# Nanobody variants against the immunity protein Imm1

The target is the immunity protein Imm1 from Rugosimonospora, possibly a single domain of it.

Target sequence: MTTYTMAWGWDDDDPSGQHTIRVQTVEDVDTALNRLASDGAVRVIDVYEGVWAEGQPTPPYGFQLVWGHPERAALTWLGDDPAIAADPSLPEWTEPIPNDQDETPPHHTRITPAQVREALHQYIHTRRQPTNVRWEQH

Starting nanobody (VHH), numbered sequentially along the chain: QVQLVESGGGLVQAGGSLRLSCVVSGSIGNVNAMGWYRQAPGKQRELVAAISSAGITNYVDSVKGRFTISKDNAKKTVYLQMNSLKPEDTADYFCNLGNMFDPKGDVWGQGTQVTVSS

This is the structural model for those sequences.
């Protein structure tokens, strides 16, 4: 069974501000997403297969996720043909959404939390780019 | 048309401290990590520290506990705080933006020299 990492942090002037969890199942992902939405914070979360090994300049490829806003999220695929996820029927949010690292541009906000959850479920099951959303290369 | 400009290098006695800065001009784009590398004379460039878009840090063993990478997204600046410096830390230090699409397309600065005397 493949193990994935979900990782999040603050503006990291302090090494102790880092958080990671290991997930294997869609239930693990849902537990993590529910917990991370419960405190009112909007966070950037790295999601990838395996671990970020010492001496590697980047995490393994996977997703960059913005999570915690009640109406909108953001999801960037960082594998082959990197792209942002969108539902073309959704308008941009009315303003940038602040997050723990900076802000999410309105263009990236064209996806809902439910759509992100389903995309991550597909990723965990298939280890491939999800198909429930449109992928835009910009 | 992204450019990186490092500053903060210099000469310091062993045990001293320096703070390097890397200012990014232009759009950072789809970057999953930023980092500091160093290159000593006659050696290959090696990773020192990296910070992900989520703010997660990664260090090589030789600098853990002494160096701290951080960023200020509003200023488009990445920092390396170097404490308890040793002569073996002497090198040119380079800032890097990790290219999510092509690692060979990574963006590099011109470097800043750090010299640690005994």
């Amino acid at each position: 069974m493949t193990t994935y990492t979900m990782a999040w942090g603050w503006d990291d002037d302090d090494p102790s501000g880092q958080h990671t969890i290991r997930v294997q199942t869609v239930e693990d992902v849902d537990t993590a997403l529910n917990r991370l939405a419960s405190d009112g914070a909007v966070r950037v979360i790295d999601v990838y297969e395996g671990v970020w090994a010492e001496g590697q300049p980047t995490p393994p490829y996977g997703f960059q996720l913005v999570w915690g806003h009640p109406e909108r999220a953001a999801l960037t695929w960082l594998g082959d043909d990197p792209a942002i996820a969108a539902d073309p029927s959704l308008p941009e949010w009315t303003e940038p959404i602040p997050n723990d690292q900076d802000e999410t541009p309105p263009h990236h906000t064209r996806i809902t939390p439910a759509q992100v959850r389903e995309a991550l479920h597909q990723y965990i099951h298939t280890r491939r780019q999800p198909t429930n959303v449109r992928w835009e290369q910009h | 048309q992204v450019q990186l400009v490092e500053s903060g290098g210099g000469l310091v006695q062993a045990g001293g401290s320096l703070r390097l800065s890397c200012v990014v001009s232009g759009s950072i784009g789809n970057v999953n990590a930023m980092g500091w590398y160093r290159q000593a004379p006659g050696k290959q460039r090696e990773l020192v520290a990296a910070i992900s878009s989520a703010g997660i840090t990664n260090y090589v063993d030789s600098v853990k506990g002494r160096f701290t990478i951080s960023k200020d997204n509003a200023k488009k600046t990445v920092y390396l705080q170097m404490n308890s410096l040793k002569p073996e830390d002497t090198a040119d230090y380079f800032c890097n933006l990790g290219n999510m699409f092509d690692p060979k397309g990574d963006v590099w600065g011109q470097g800043t020299q750090v010299t640690v005397s005994s």

All structures and binding changes described here are computed predictions, not experimental observations.

## S53K/T57H

Problem: True or false: compared with the template (the best design so far, here the starting nanobody), S53K/T57H changes predicted binding very little.

Solution: False; predicted binding deteriorates. In the binder's CDR2, S53 hydrogen-bonds to target Q64, and T57 to target Q18. K53 instead lies against target V44 and Q64, while H57 rests on target W10. Backbone bonds form elsewhere, but others to target Q101 disappear. The lost polar pairings may be the cost, though neither replacement can be blamed alone.

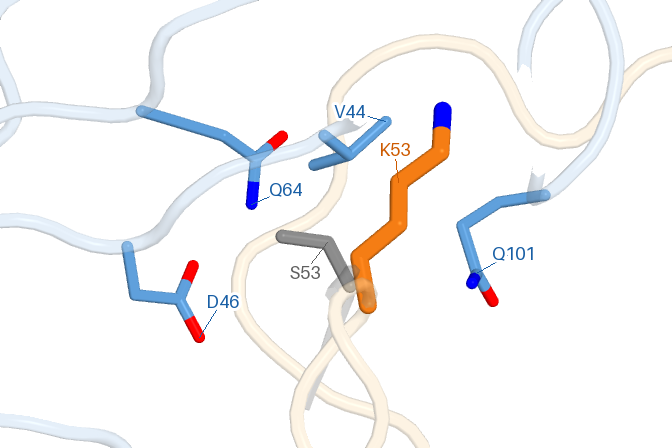
S53K near target V44, D46, Q64 and Q101, with the old side chain in gray, the new one in orange and target residues in blue. Each close-up shows one of several predicted models, with close polar atoms joined by dashes; some don't hold up in repeat predictions, and the text doesn't count them.

## G29S

Problem: Describe the change in predicted affinity resulting from G29S.

Solution: Predicted affinity rises, and this variant becomes the template. The binder's G29, in CDR1, has no steady target contact, and S29 only grazes target P105. Nearby, binder N32 gains contact with target L78. Serine is less flexible than glycine and may steady the loop, but its own contact explains little.

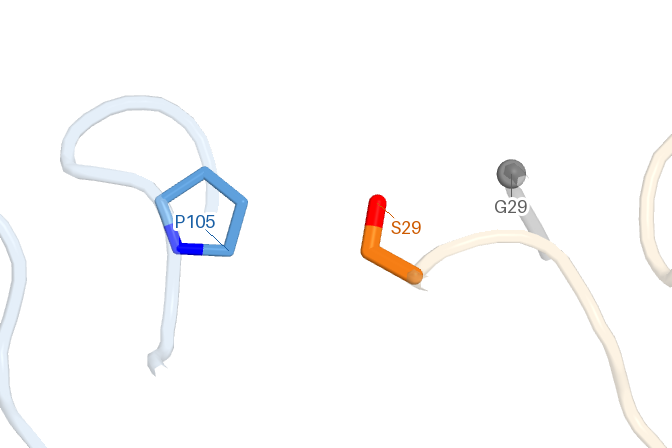
G29S beside target P105, with the old binder laid onto the new pose.

## N32L/I56G

Problem: What does N32L/I56G do to the predicted strength of the complex?

Solution: It strengthens the modelled complex, and both replacements enter the template. In CDR1, N32 touches target L78, whereas L32 nestles against target T58, Y61 and L78, a largely nonpolar patch suited to leucine. In CDR2, G56 gives up the isoleucine's contacts with target A7, W8, Q18 and W52, merely brushing G9 and W52. Better hydrophobic contact or a freer CDR2 backbone could explain the gain; this variant cannot separate them.

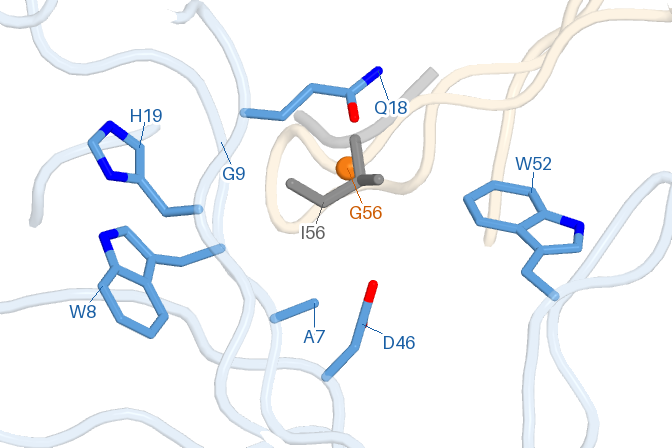
I56G among target A7, W8, G9, Q18, H19, D46 and W52.

## S53G

Problem: True or false: S53G leaves predicted binding close to the template's.

Solution: False; predicted binding deteriorates. Without its hydroxyl, binder position 53 loses the hydrogen bond to target Q64. Neighbouring binder A54 finds new contacts but loses its backbone bond to target G9. The serine probably both anchors CDR2 and helps position it.

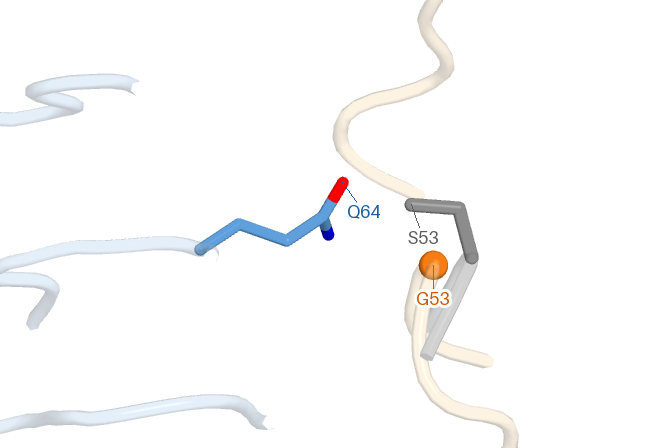
S53G beside target Q64.

## N58L

Problem: Describe the change in predicted affinity resulting from N58L.

Solution: Predicted affinity falls sharply. The binder's N58, in CDR2, rests on target W52 and hydrogen-bonds to the backbone of target A53 and Q56. Leucine is similar in size and touches target W52, A53 and E54, but its side chain cannot form hydrogen bonds. This target loop seems to need a polar partner for its backbone.

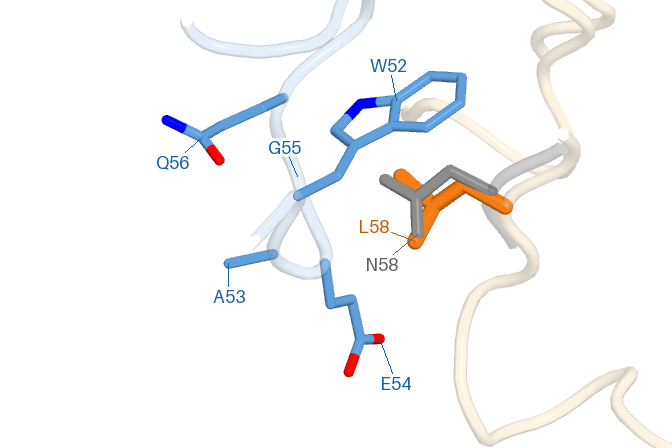
N58L against target W52, A53, E54, G55 and Q56.

## N30H/G55H

Problem: What does N30H/G55H do to the predicted strength of the complex?

Solution: It weakens the modelled complex greatly. In CDR1, N30 hydrogen-bonds to target H138, while H30 only skims target H108. In CDR2, H55 presses against target G9 and W10, which the glycine hardly reaches, and binder A54 loses its backbone bond to target Q101. Either the lost CDR1 bond or crowding in CDR2 could be responsible.

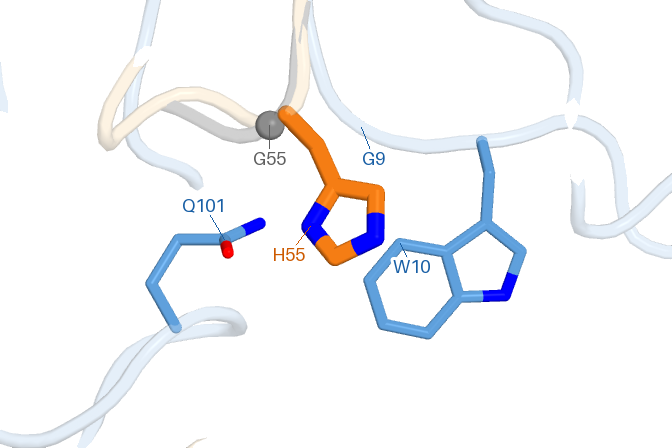
G55H near target G9, W10 and Q101.

## F101V

Problem: True or false: F101V makes little difference to predicted binding.

Solution: False; predicted binding deteriorates. The ring of F101, in the binder's CDR3, spans target T76, P82, A83, I84 and H138. Valine keeps only H138, and binder M100 also loses target L78. Although hydrophobic, valine appears too short to cover this surface.

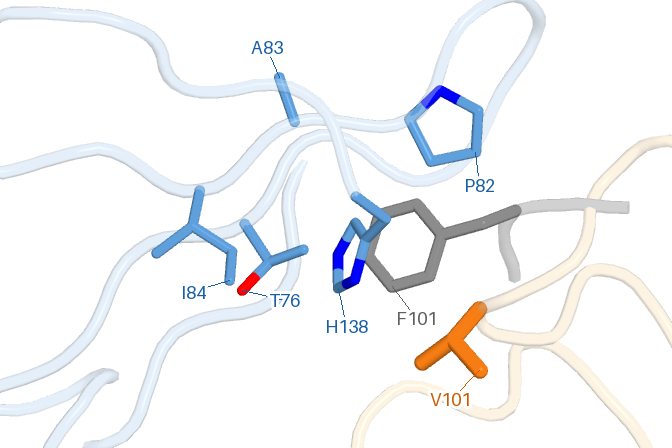
F101V with target T76, P82, A83, I84 and H138.

## A54L/G55T

Problem: Describe the change in predicted affinity resulting from A54L/G55T.

Solution: Predicted affinity falls steeply. In the template's CDR2, A54 fits against target V44 and I45 and makes backbone bonds to target G9 and Q101, while G55 makes only light contact. The variant cannot be placed reliably, so its contacts are unknown. One possibility is that this turn lacks room for larger, branched side chains.

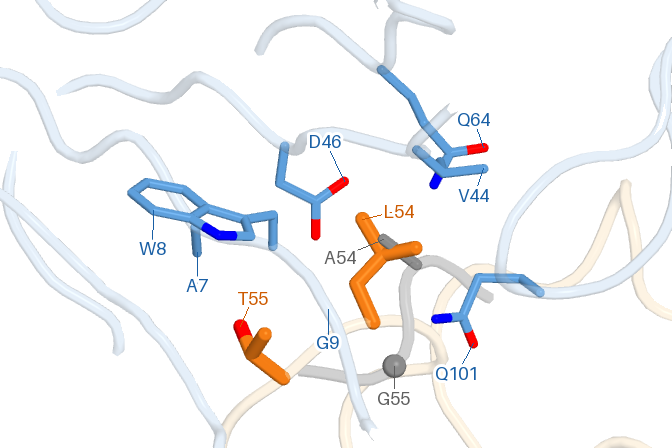
A54L/G55T with target A7, W8, G9, V44, D46, Q64 and Q101.

## A33L

Problem: What does A33L do to the predicted strength of the complex?

Solution: It weakens the modelled complex considerably. The binder's A33, in CDR1, sits lightly by target P57 and T58. Leucine reaches target W52, T58 and P59, but binder L32, L47 and A50 lose their contacts with target T58, Q56 and P57, respectively. The added bulk probably nudges this target loop away from its other partners.

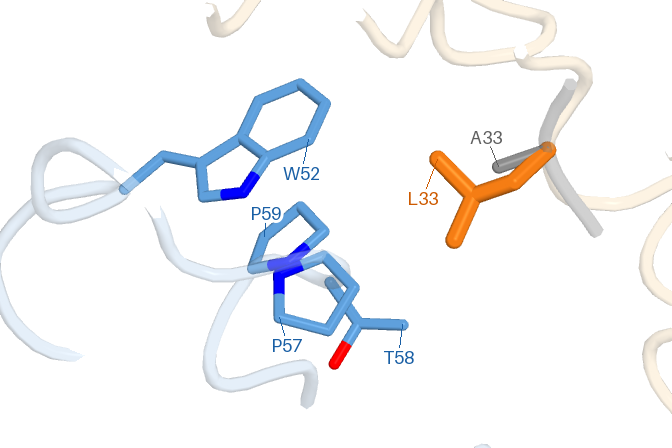
A33L near target W52, P57, T58 and P59.

## L32A

Problem: True or false: compared with the template, L32A hardly changes predicted binding.

Solution: False; predicted binding deteriorates badly. Alanine cannot fill the leucine's place against target T58, Y61 and L78, and only grazes target Y61 and Q64. Hydrogen bonds from binder S53 to target Q64 and from binder A54 to target Q101 also vanish, suggesting that L32 helps seat CDR2 as well.

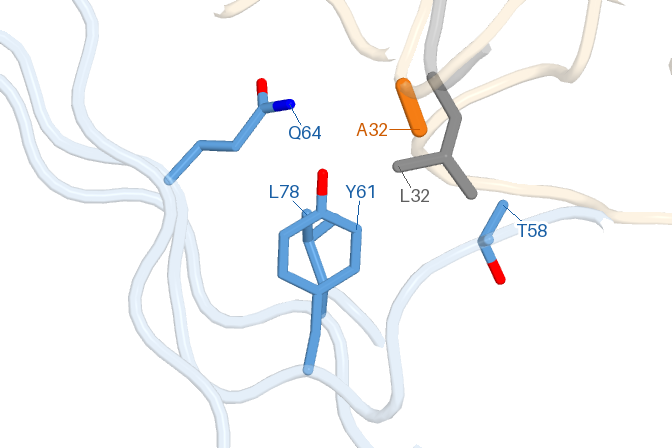
L32A with target T58, Y61, Q64 and L78.

## G56E/T57I

Problem: Describe the change in predicted affinity resulting from G56E/T57I.

Solution: Predicted affinity falls. Unlike the glycine, binder E56 lies against target A7, Y48 and W52 and hydrogen-bonds to Y48, but it brings a negative charge close to target D46. Binder I57 bonds to target Q18 through its backbone, lacking the threonine's hydroxyl. Charge repulsion, the missing hydroxyl or both may outweigh the added contact.

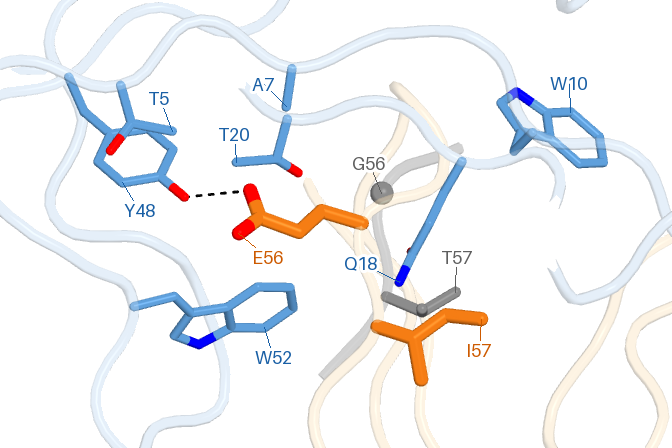
G56E/T57I among target T5, A7, W10, Q18, T20, Y48 and W52.

## A33H/A54F

Problem: What does A33H/A54F do to the predicted strength of the complex?

Solution: It weakens the modelled complex markedly. Binder H33 leans on target T58, which the alanine touches only lightly. Binder F54 meets target A7, W8, D46, Y48 and W52, abandoning the alanine's site at target V44 and I45 and its backbone bonds. Binder S52 also loses its hydrogen bond to target D46. The rings seem to displace CDR2, though their separate effects are unknown.

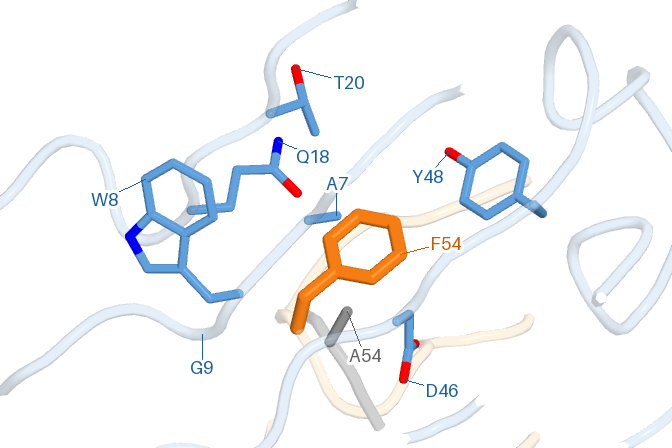
A54F near target A7, W8, G9, Q18, T20, D46 and Y48, with the old binder laid onto the new pose.

## N30Y/A54Y

Problem: True or false: N30Y/A54Y has little effect on predicted binding.

Solution: False; predicted binding deteriorates severely, and the pose shifts. Binder Y30 trades the bond to target H138 for contacts with target Q64, T76, L78 and H108. Binder Y54 reaches target A7, W8, Q18, T20 and D46 and hydrogen-bonds to Y48. However, the alanine's backbone bonds are gone, as is the bond from binder S52 to target D46. The new contacts apparently cannot make up for the original fit.

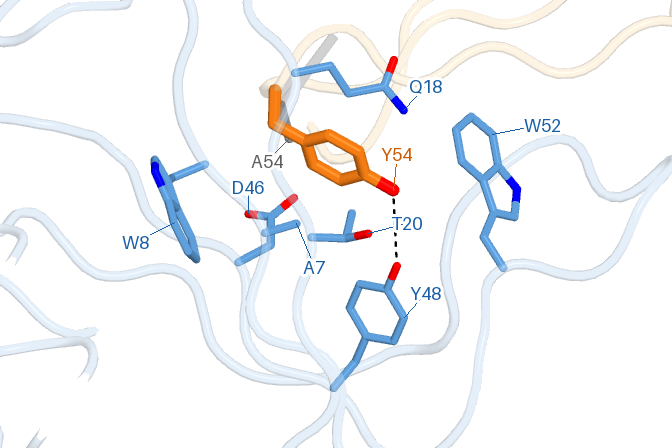
A54Y near target A7, W8, Q18, T20, D46, Y48 and W52, with the old binder laid onto the new pose.

## N30R/G55F

Problem: Describe the change in predicted affinity resulting from N30R/G55F.

Solution: Predicted affinity drops a long way. The variant removes the binder asparagine that bonds to target H138 and puts a large ring in the CDR2 turn near target G9 and W10. No dependable binding arrangement emerges, so contacts cannot explain the result, and crowding remains a guess.

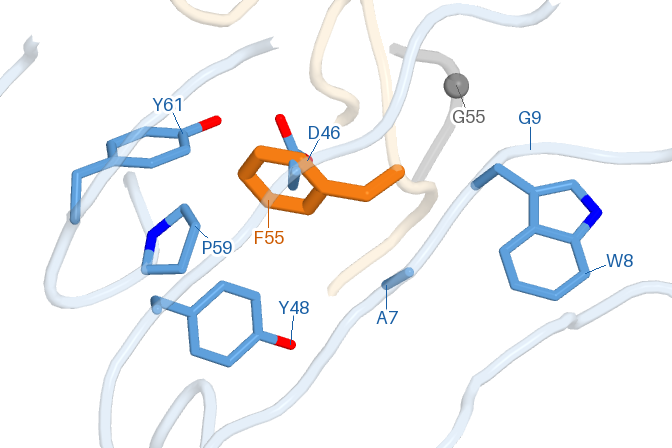
G55F near target A7, W8, G9, D46, Y48, P59 and Y61, with the variant laid onto the earlier design's pose.

## S53N/A54S

Problem: What does S53N/A54S do to the predicted strength of the complex?

Solution: It weakens the modelled complex. Binder N53 preserves the hydrogen bond to target Q64. Binder S54 bonds to target D46 and the W10 backbone in place of G9 and Q101, and leaves target V44 and I45. Binder framework residues V60 and D61 lose contact with target E54. Even these modest replacements seem to reseat CDR2, so keeping the Q64 bond is not enough.

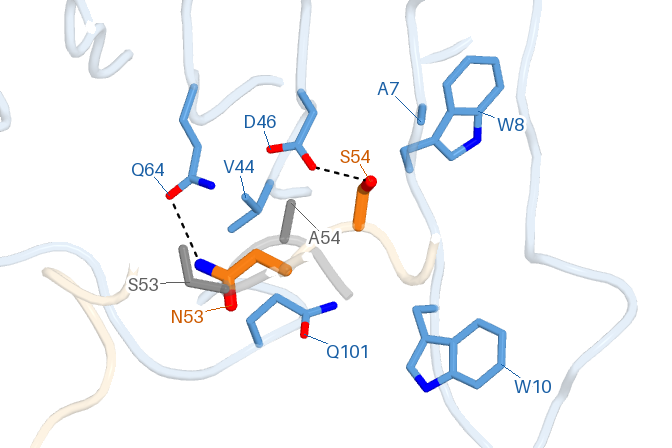
S53N/A54S with target A7, W8, W10, V44, D46, Q64 and Q101.

## S53A

Problem: True or false: S53A leaves predicted binding nearly unchanged.

Solution: False; predicted binding deteriorates. Binder A53 makes a backbone bond to target Q101 but loses the serine's bond to target Q64. As with S53G, binder A54 loses its backbone bond to target G9. Since alanine is essentially serine without the hydroxyl, that group probably matters beyond small size.

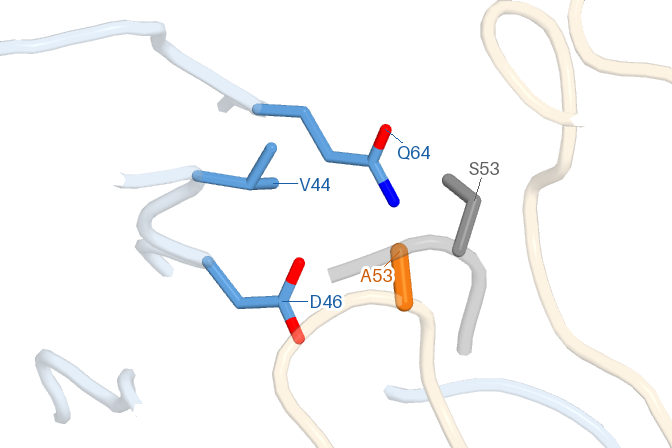
S53A near target V44, D46 and Q64.

## F101I

Problem: Describe the change in predicted affinity resulting from F101I.

Solution: Predicted affinity falls substantially. Where the phenylalanine makes broad contact, binder I101 only brushes target T76, L78, P82 and H138. Binder L32 also loses target T58 and Y61. Together with F101V, this suggests that the site suits a flat ring better than a branched aliphatic side chain.

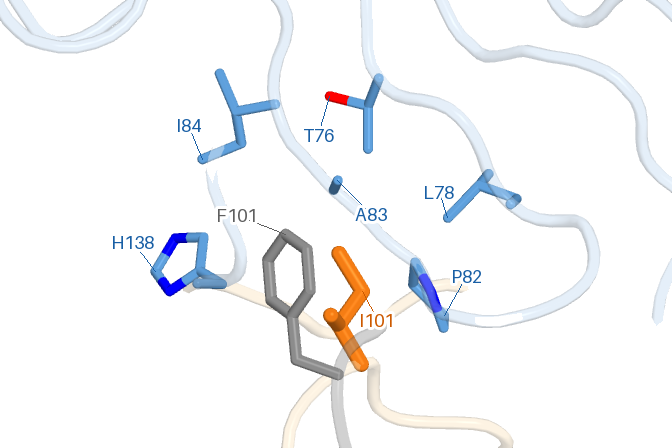
F101I with target T76, L78, P82, A83, I84 and H138.

## L32N

Problem: What does L32N do to the predicted strength of the complex?

Solution: It weakens the modelled complex greatly. Restoring the binder's original asparagine leaves only faint contact with target T58, Y61, Q64 and L78. The two side chains are similar in size, so leucine's nonpolar character is the likely advantage. This reversal isolates the value of L32 in the template, while the contribution of I56G alone stays unknown.

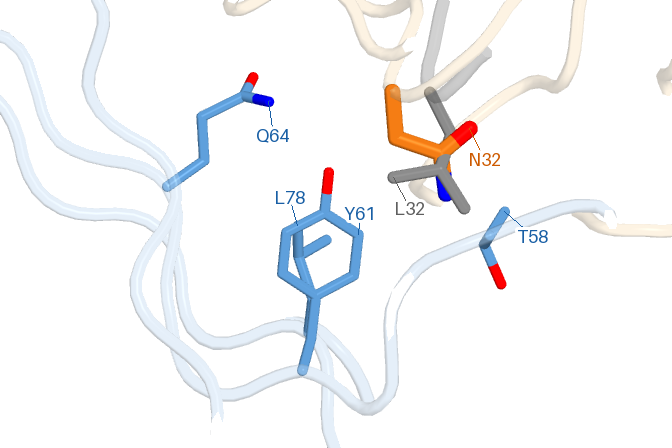
L32N with target T58, Y61, Q64 and L78.

## The best design and what Imm1 wants

The best design carries G29S/N32L/I56G. It is predicted to bind far better than the starting nanobody, with a confidently modelled interface.

Final sequence: QVQLVESGGGLVQAGGSLRLSCVVSGSISNVLAMGWYRQAPGKQRELVAAISSAGGTNYVDSVKGRFTISKDNAKKTVYLQMNSLKPEDTADYFCNLGNMFDPKGDVWGQGTQVTVSS

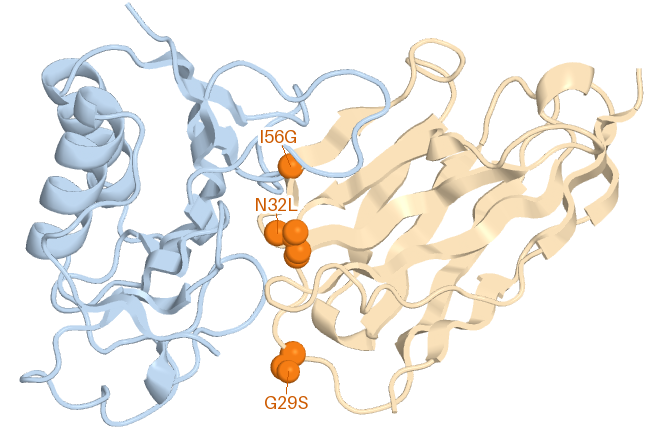
The whole final complex, with the target in pale blue, the binder in pale orange and side chains that differ from the start as orange spheres.

The predictions favor hydrophobic anchors of the appropriate shape: leucine at binder position 32 against target T58, Y61 and L78, and phenylalanine at binder position 101 across target T76, P82, A83, I84 and H138. They also favor serine at binder position 29, perhaps for loop shape.

In CDR2, they favor compact polar side chains, with binder S53 bonding to target Q64 and binder N58 to the backbone of target A53 and Q56. The best design also keeps hydrogen bonds from binder N30, S52 and T57 to target H138, D46 and Q18, respectively, though these are not tested singly. Small residues appear to suit binder positions 33 and 54 to 56, with the evidence for 54 to 56 coming only from paired replacements.

The predictions argue against shrinking the anchors, making binder position 32 polar, removing the hydrogen-bonding groups at binder positions 53 and 58, or adding bulk at 33 and in the CDR2 turn. More tentatively, they discourage a negative charge near target D46. On this target, a side chain's extra contacts tend not to pay when they dislodge those of its neighbours.